# Nanobody variants against a Streptomyces Psq domain

A lone tryptophan sits in a loop at the binding site of this target, a Psq-type helix-turn-helix domain from Streptomyces. The rest of the site mixes aliphatic side chains, exposed backbone and a few polar or charged groups.

Target sequence: MTTAALEEVRSWPGTVSIQKAASALGISRNQLSRLIRSGQSPVRTIEMGSHCRIVTASLARVLDGGEA

Starting nanobody: EVQLVESGGGLVQPGGSLRLSCAASGFTSPIISMAWYRQAPGKGRELVAGIIRGRFPYYADSVKGRFTISRDNAKNTLYLQMNSLRPEDTAVYYCAARDLSYSVTDGGIPYWGQGTLVTVSS

The two are predicted to dock like this:
């Protein structure tokens, strides 16, 4: 079940940009941003000043087939 | 061999409905996301709707409220219910999928079906 893609994500820093998370999820940045704004994102976020970052561990859980 | 096979396209009057299906086979890794794209004559391919891990749907603004995406994980089949169709929905509709076997740093290369034509005309 674990693949090279999942291992790569687990090697990333503790947070990543929306763009990088969207690429891993197979969707556009704009679509992930819309999901975040609507409270329906499959991944967890944290605010860092005026920027929104994606919690890498939550992304890995979604890719592994678990819950975020 | 990975295959995505679309079906359910056809000719429909404005205000009508169609349901598209996409049967996926041959994947050896879990499918991360599936989506419907469309391409009208003379235009680029655009996202219509997608679903992440069979659980998190998303839509282009132009179809939100009219189209519903869903996935039957047991049958590996993606659906698009299209209601209140308009002439501007006329396009070839493509199924796309991405699995865990690709490196995430290059954005993944989605697998594509051959397309199914939807024509909305009176």
């Amino acid at each position: 079940m674990t693949t090279a893609a999942l291992e790569e994500v687990r090697s990333w820093p503790g947070t990543v940009s929306i763009q990088k998370a969207a690429s891993a999820l197979g969707i556009s940045r704009n679509q992930l941003s819309r999901l975040i704004r609507s409270g329906q994102s499959p991944v967890r976020t944290i605010e860092m000043g005026s920027h929104c970052r994606i919690v890498t561990a939550s992304l890995a859980r979604v890719l592994d087939g678990g819950e975020a | 061999e990975v295959q995505l096979v679309e079906s359910g396209g056809g000719l429909v009057q404005p205000g009508g409905s169609l349901r598209l299906s996409c049967a996926a086979s041959g994947f050896t890794s879990p499918i991360i996301s599936m989506a419907w794209y469309r391409q009208a004559p003379g235009k680029g391919r655009e996202l219509v709707a997608g679903i992440i891990r069979g659980r998190f749907p998303y839509y282009a603004d132009s179809v939100k409220g009219r189209f519903t995406i869903s996935r039957d994980n047991a049958k590996n089949t993606l659906y698009l219910q299209m209601n209140s169709l308009r002439p501007e929905d006329t396009a070839v509709y493509y199924c796309a999928a991405r699995d865990l076997s690709y490196s995430v740093t290059d954005g993944g290369i989605p697998y594509w079906g051959q397309g199914t034509l939807v024509t909305v005309s009176s």

All structures and outcomes here are computed rather than measured, and real binding may differ. Residues are numbered sequentially along each chain, not by an antibody scheme, and belong to the binder unless marked as the target's. Each round modifies the current lead, the best design so far.

## Round 1: S103H and V104Y

How do S103H and V104Y, in CDR3, affect binding strength?

Result: Predicted binding is about unchanged, and the start remains the lead. S103 hydrogen-bonds to target E8, while V104 nestles among target A5, E8, V9, W12 and A24. H103 loses its partner, and Y104, probably too bulky for that pocket, only grazes target S23. The binder shifts, and new contacts with target G26 and V62 may compensate.

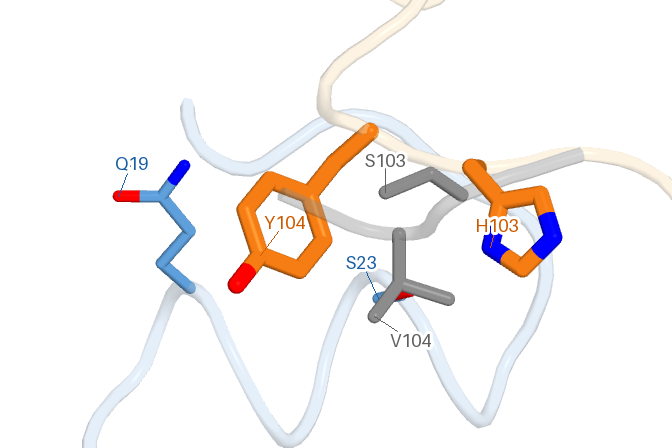
V104Y and S103H near target Q19 and S23, with the old binder laid onto the new pose, old side chains gray, new ones orange and target residues blue. Only one of the repeated predictions is pictured each time, with dashes for its possible hydrogen bonds; only those that persist from model to model count as bonds in the text.

## Round 2: Y58V and G107H

Should the Y58V and G107H variant keep, gain or lose binding?

Result: It is predicted to lose binding. Y58 in CDR2 lies against target I27, Q31 and L35, a span valine probably cannot cover, while G107 in CDR3 brushes target S23. The variant cannot be placed reliably, and either mutation could be responsible.

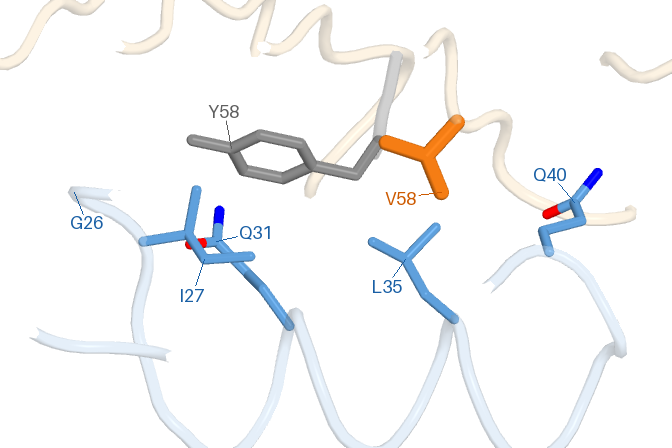
Y58V beside target I27, Q31 and L35.

## Round 3: R53I

If R53I is the only difference from the current lead, does binding stay the same?

Result: Yes, roughly, according to the prediction. Both side chains rest on target V62, suggesting that this CDR2 contact needs a hydrocarbon surface more than a charge. The lead keeps arginine.

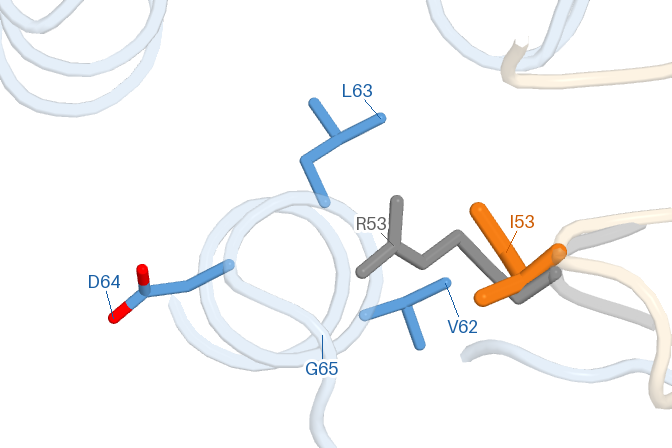
R53I beside target V62 and L63.

## Round 4: L100I

What's the likely effect of L100I?

Result: No real change is expected, so leucine stays. In CDR3, L100 contacts target T3 and L63, and its backbone hydrogen-bonds to that threonine. Isoleucine loses the bond and contacts target T3 and A5, apparently a fair exchange for an equally sized hydrophobic residue.

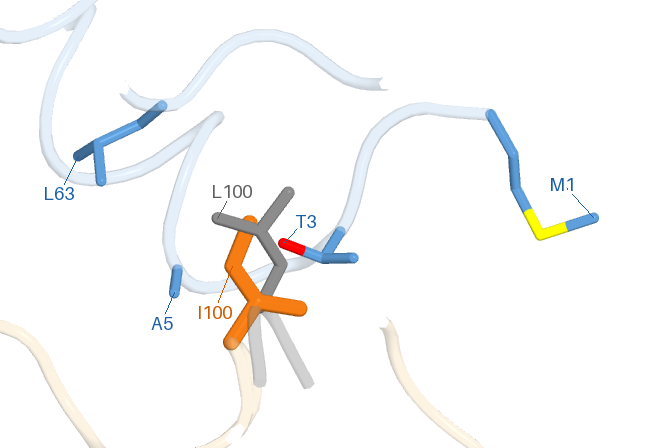
L100I among target T3, A5 and L63.

## Round 5: S29G and Y102E

Do S29G and Y102E weaken binding, as a colleague suspects?

Result: No, predicted binding is comparable, and neither is kept. S29 in CDR1 only skims target T3, and glycine loses that touch. In CDR3, position 102 trades a faint contact with target A5 for one with target E8. Both positions seem peripheral.

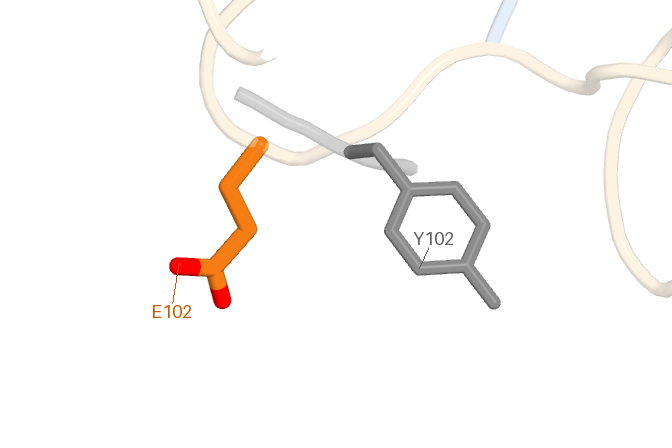
Y102E, with the old binder laid onto the new pose and no target residue close enough to draw.

## Round 6: V104P

What impact does V104P have on binding strength?

Result: Predicted binding increases, making this the current lead. Proline fills the same pocket of target A5, E8, V9, W12 and A24, while its backbone hydrogen-bonds to the backbone of target A24 in place of valine's bond to target E8. Its compact ring may steady CDR3 in a shape that fits.

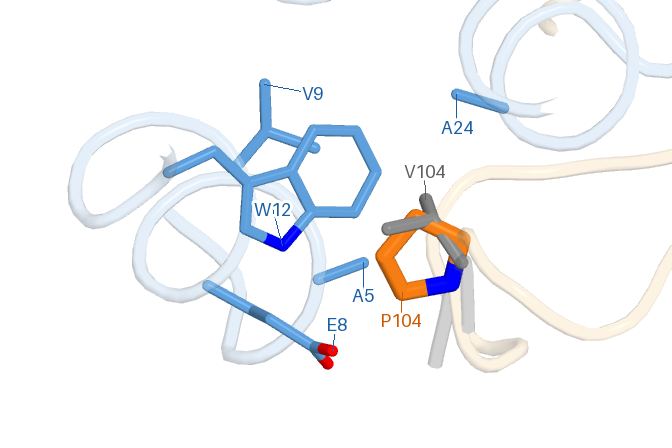
V104P among target A5, E8, V9, W12 and A24.

## Round 7: P30A, F56L and R98N

Is binding kept, gained or lost with P30A, F56L and R98N?

Result: A large loss is predicted. Position 30 in CDR1 has no stable contact either way, and position 56 in CDR2 stays on target P42. R98 in CDR3 skirts target residues 23 to 26, whereas the shorter asparagine meets only target G26. P104 also loses its backbone bond. Arginine's reach may matter, though its effect is not isolated.

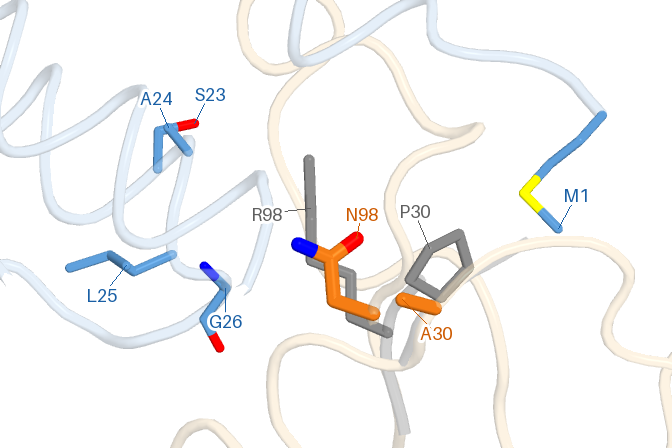
R98N and P30A with target M1 and S23 to G26.

## Round 8: T28Y, S103H and G107N

Would binding hold steady with only T28Y, S103H and G107N changed?

Result: No, it is computed to fall sharply. Position 28 in CDR1 makes no lasting contact, and positions 103 and 107 lose light touches on target E8 and S23. The binder shifts, breaking the bond from S33 to the backbone of target L25. Such faint direct contacts explain little, though CDR3 may need glycine's flexibility at 107.

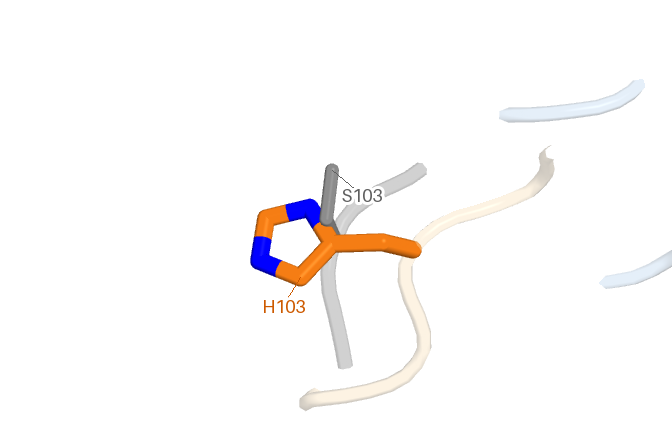
S103H, with the old binder overlaid on the new pose and no target residue within drawing range.

## Round 9: F56T and Y102V

What are F56T and Y102V likely to do?

Result: A gain in binding is predicted, and both join the current lead. T56 retains phenylalanine's contact with target P42 and adds target L35, so a small branched residue may fit better there. V102, like tyrosine, merely grazes target A5. The contacts point toward T56, but the two effects are not separated.

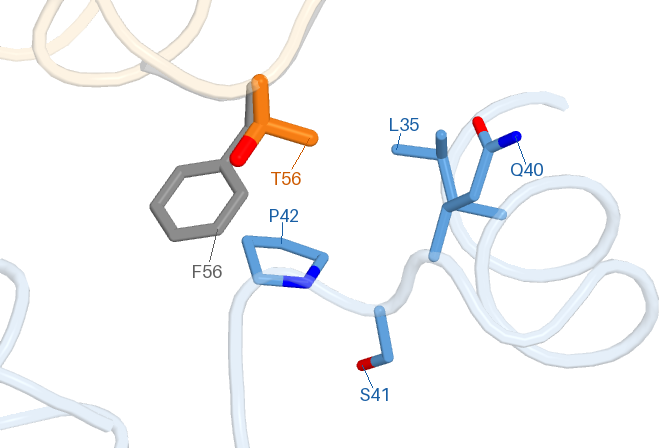
F56T beside target L35, Q40 and P42.

## Round 10: Y58T and S103H

Is a colleague right to expect poorer binding from Y58T and S103H?

Result: Yes, predicted binding is far poorer, with no dependable pose. S103 has only a glancing contact with target E8 to lose. The likelier cause is removal of the broad Y58 ring from target I27, Q31 and L35, as in round 2.

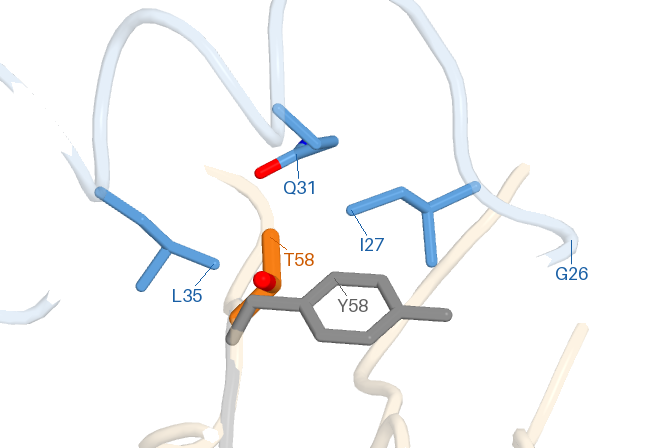
Y58T, laid onto the earlier design's pose, near target I27, Q31 and L35.

## Round 11: I52L and L100W

How does binding strength respond to I52L and L100W?

Result: It drops steeply in the prediction. I52 in CDR2 sits against target I27 and P42, and L100 against target T3 and L63. Tryptophan may be too large, or leucine's different branching may fit poorly at 52. Without a trustworthy pose, the cause stays open.

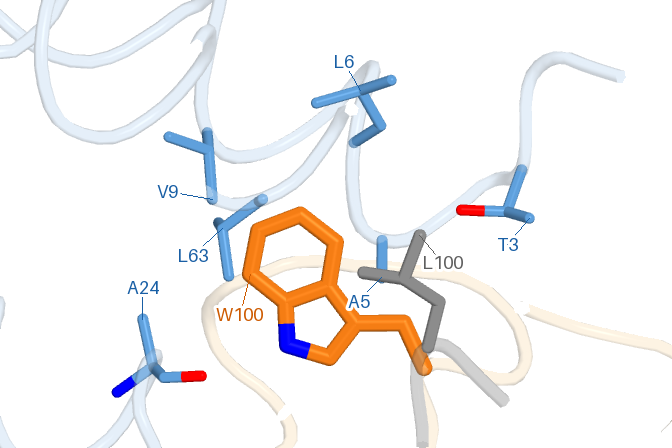
L100W, laid onto the earlier design's pose, among target T3, A5, L6 and L63.

## Round 12: L100Q, D106N and I109S

Should CDR3 mutations L100Q, D106N and I109S preserve, raise or lower binding?

Result: They are expected to lower it greatly, and no convincing pose emerges. Glutamine puts a polar amide where leucine meets target T3 and L63, plausibly a poor match. D106 and I109 only brush target S23 and G26, respectively, but replacing them could alter the loop.

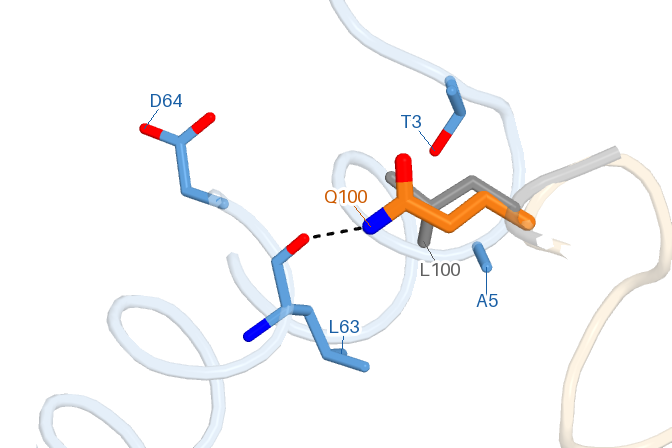
L100Q near target T3, A5 and L63.

## Round 13: R55S and Y58L

With R55S and Y58L as the only differences, does binding remain the same?

Result: No, modelled binding is far weaker, and the binder's placement is uncertain. In CDR2, R55 hydrogen-bonds to the backbone of target G66, probably beyond serine's reach. Leucine is hydrophobic but lacks the flat face that Y58 offers target I27, Q31 and L35. Either loss could matter.

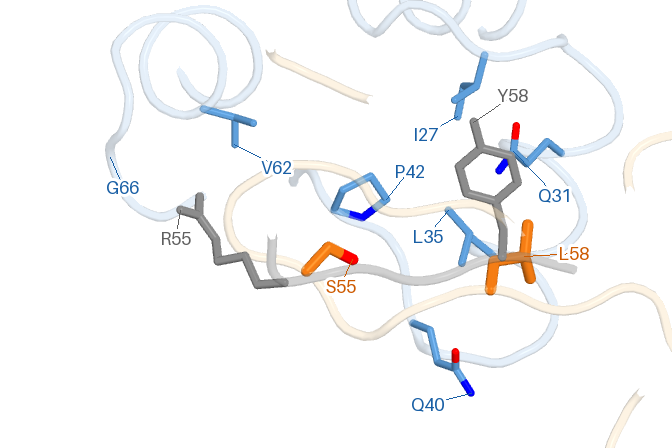
Y58L and R55S with target I27, Q31, L35 and G66.

## Round 14: R53W

What's the likely effect of R53W?

Result: A large loss in binding is predicted. In the current lead, R53 rests on target V62 and hydrogen-bonds to the backbone of target L63. Tryptophan does neither, just grazing target G65. Nearby, R55 swaps target G66 for target P42, and T56 loses its packing. Since isoleucine is tolerated in round 3, bulk seems a likelier cause than lost charge.

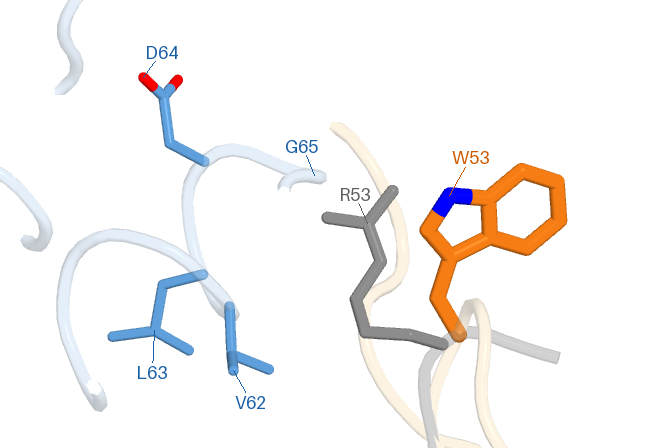
R53W beside target V62, L63 and G65.

## Round 15: S29P, I32V and I109F

Is it true, as a colleague thinks, that S29P, I32V and I109F impair binding?

Result: No, predicted binding is stronger, and all three enter the current lead. In CDR1, P29 gains a light touch on target M1, while the smaller V32 keeps target L63 but gives up target L25, which I52 now contacts. F109 turns a faint contact with target G26 into packing, perhaps because glycine leaves room for a ring. No single mutation can be credited.

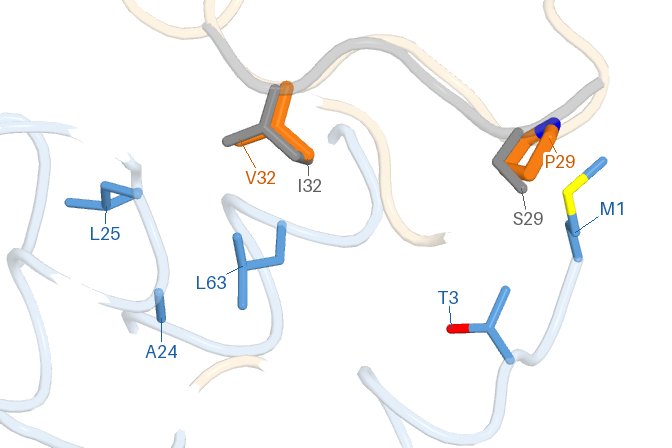
I32V and S29P with target M1, L25 and L63.

## Round 16: R55T and G108L

What do R55T and G108L do to binding strength?

Result: Predicted binding decreases. T55 contacts target P42 but lacks arginine's bond to target G66. In CDR3, G108 only skims target G26, whereas leucine presses on target I27 and S28. R98 loses its bond to the backbone of target A24, so the added packing may not repay the lost hydrogen bonds.

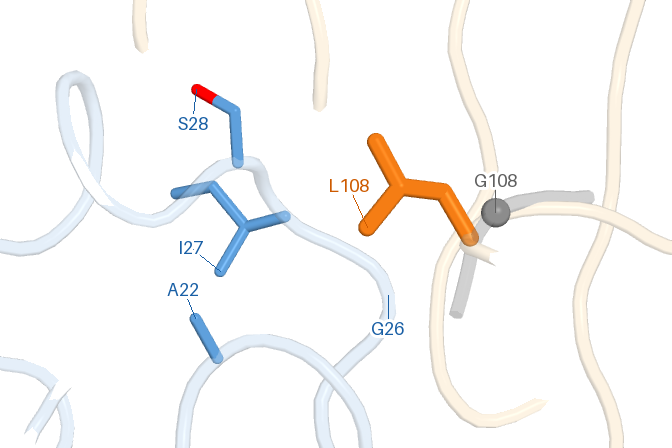
G108L beside target G26, I27 and S28.

## Round 17: T56F, P104V and T105S

Does a variant with T56F, P104V and T105S keep, gain or lose binding?

Result: It is expected to lose heavily. The binder adopts a different pose, with V104 on target S23, outside the pocket proline fills. F56 exchanges target L35 for target V62, and position 105 moves from the edge of target E8 and W12 to skim target S28. Undoing mutations from two earlier gains is a plausible cause.

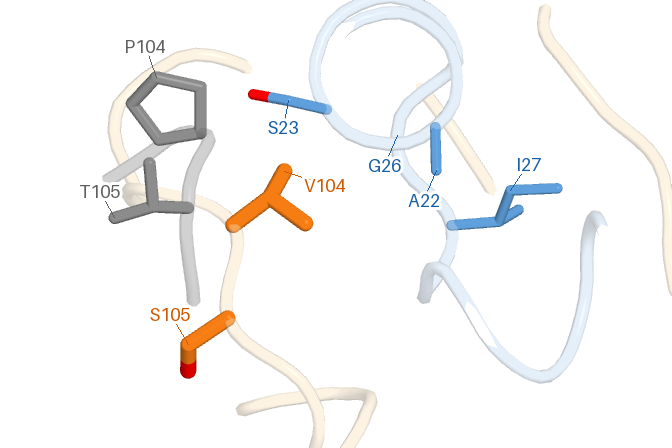
P104V and T105S near target S23, G26 and I27, with the old binder laid onto the new pose.

## Round 18: Y59E, G107L and G108S

If only Y59E, G107L and G108S differ from the current lead, is binding unchanged?

Result: No, a large decrease is predicted. Position 59 in CDR2 trades a slight contact with target Q31 for one with target R34, and S108 loses touch with target G26. L107 gains packing on target S23, G26 and I27, but I52 and Y58 lose hydrophobic contacts. Filling the glycine positions may pry CDR2 away.

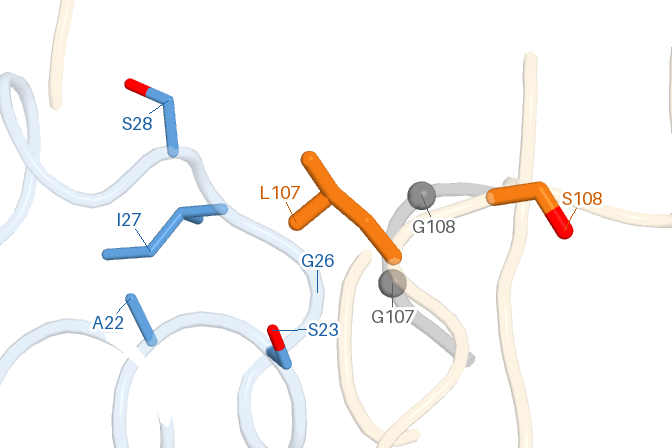
G107L and G108S beside target S23, G26 and I27.

## Round 19: P29S and T105S

What is likely to follow from P29S and T105S?

Result: No real change in binding is predicted, so the lead stands. S29 gives up a faint contact with target M1, and S105 hydrogen-bonds to target E8, which threonine only brushes. Proline at 29 seems dispensable, unless the two effects cancel.

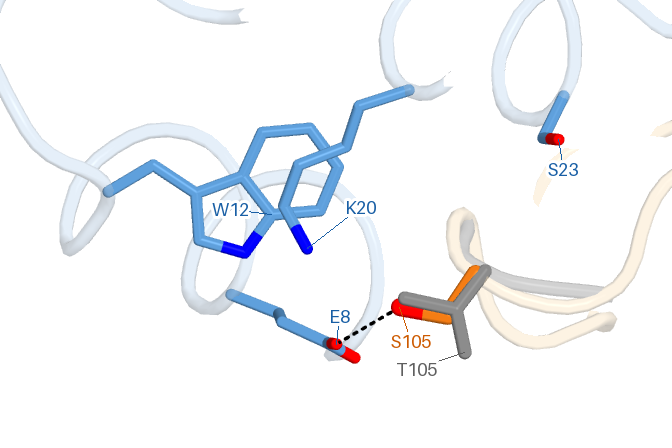
T105S near target E8, W12, K20 and S23.

## The final design

The round 15 variant is best overall, with predicted binding far better than the start's. It carries S29P, I32V, F56T, Y102V, V104P and I109F.

Final sequence: EVQLVESGGGLVQPGGSLRLSCAASGFTPPIVSMAWYRQAPGKGRELVAGIIRGRTPYYADSVKGRFTISRDNAKNTLYLQMNSLRPEDTAVYYCAARDLSVSPTDGGFPYWGQGTLVTVSS

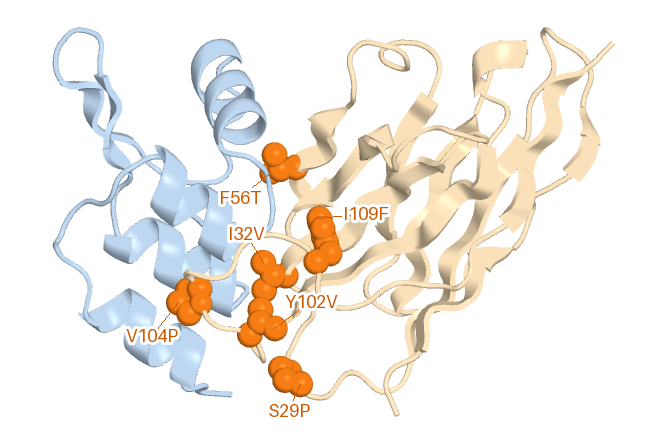
The final complex, with the target pale blue, the binder pale orange and side chains that differ from the start as orange spheres.

## What this target wants from a binder

The predictions favor a compact residue in the pocket beside target W12, with proline at 104 the only gain traced to a single mutation. They also favor medium aliphatic side chains at 32 and 100 against target L63, and isoleucine at 52 against target L25, I27 and P42. Tyrosine at 58 appears important, since every smaller replacement ranks lower, though always alongside another mutation. Threonine at 56 and phenylalanine at 109 belong to favored combinations.

Polar contacts surround this packing. S33, R55 and R98 hydrogen-bond to the target's backbone, and framework D61, never varied, forms a salt bridge with target R34. Positions 29 and 102 appear permissive.

The predictions argue against tryptophan at 53. Less directly, through combined mutations, they discourage bulky or polar residues at 100, shortening the arginines at 55 and 98, and replacing the glycines at 107 and 108, even where a larger side chain adds contacts of its own.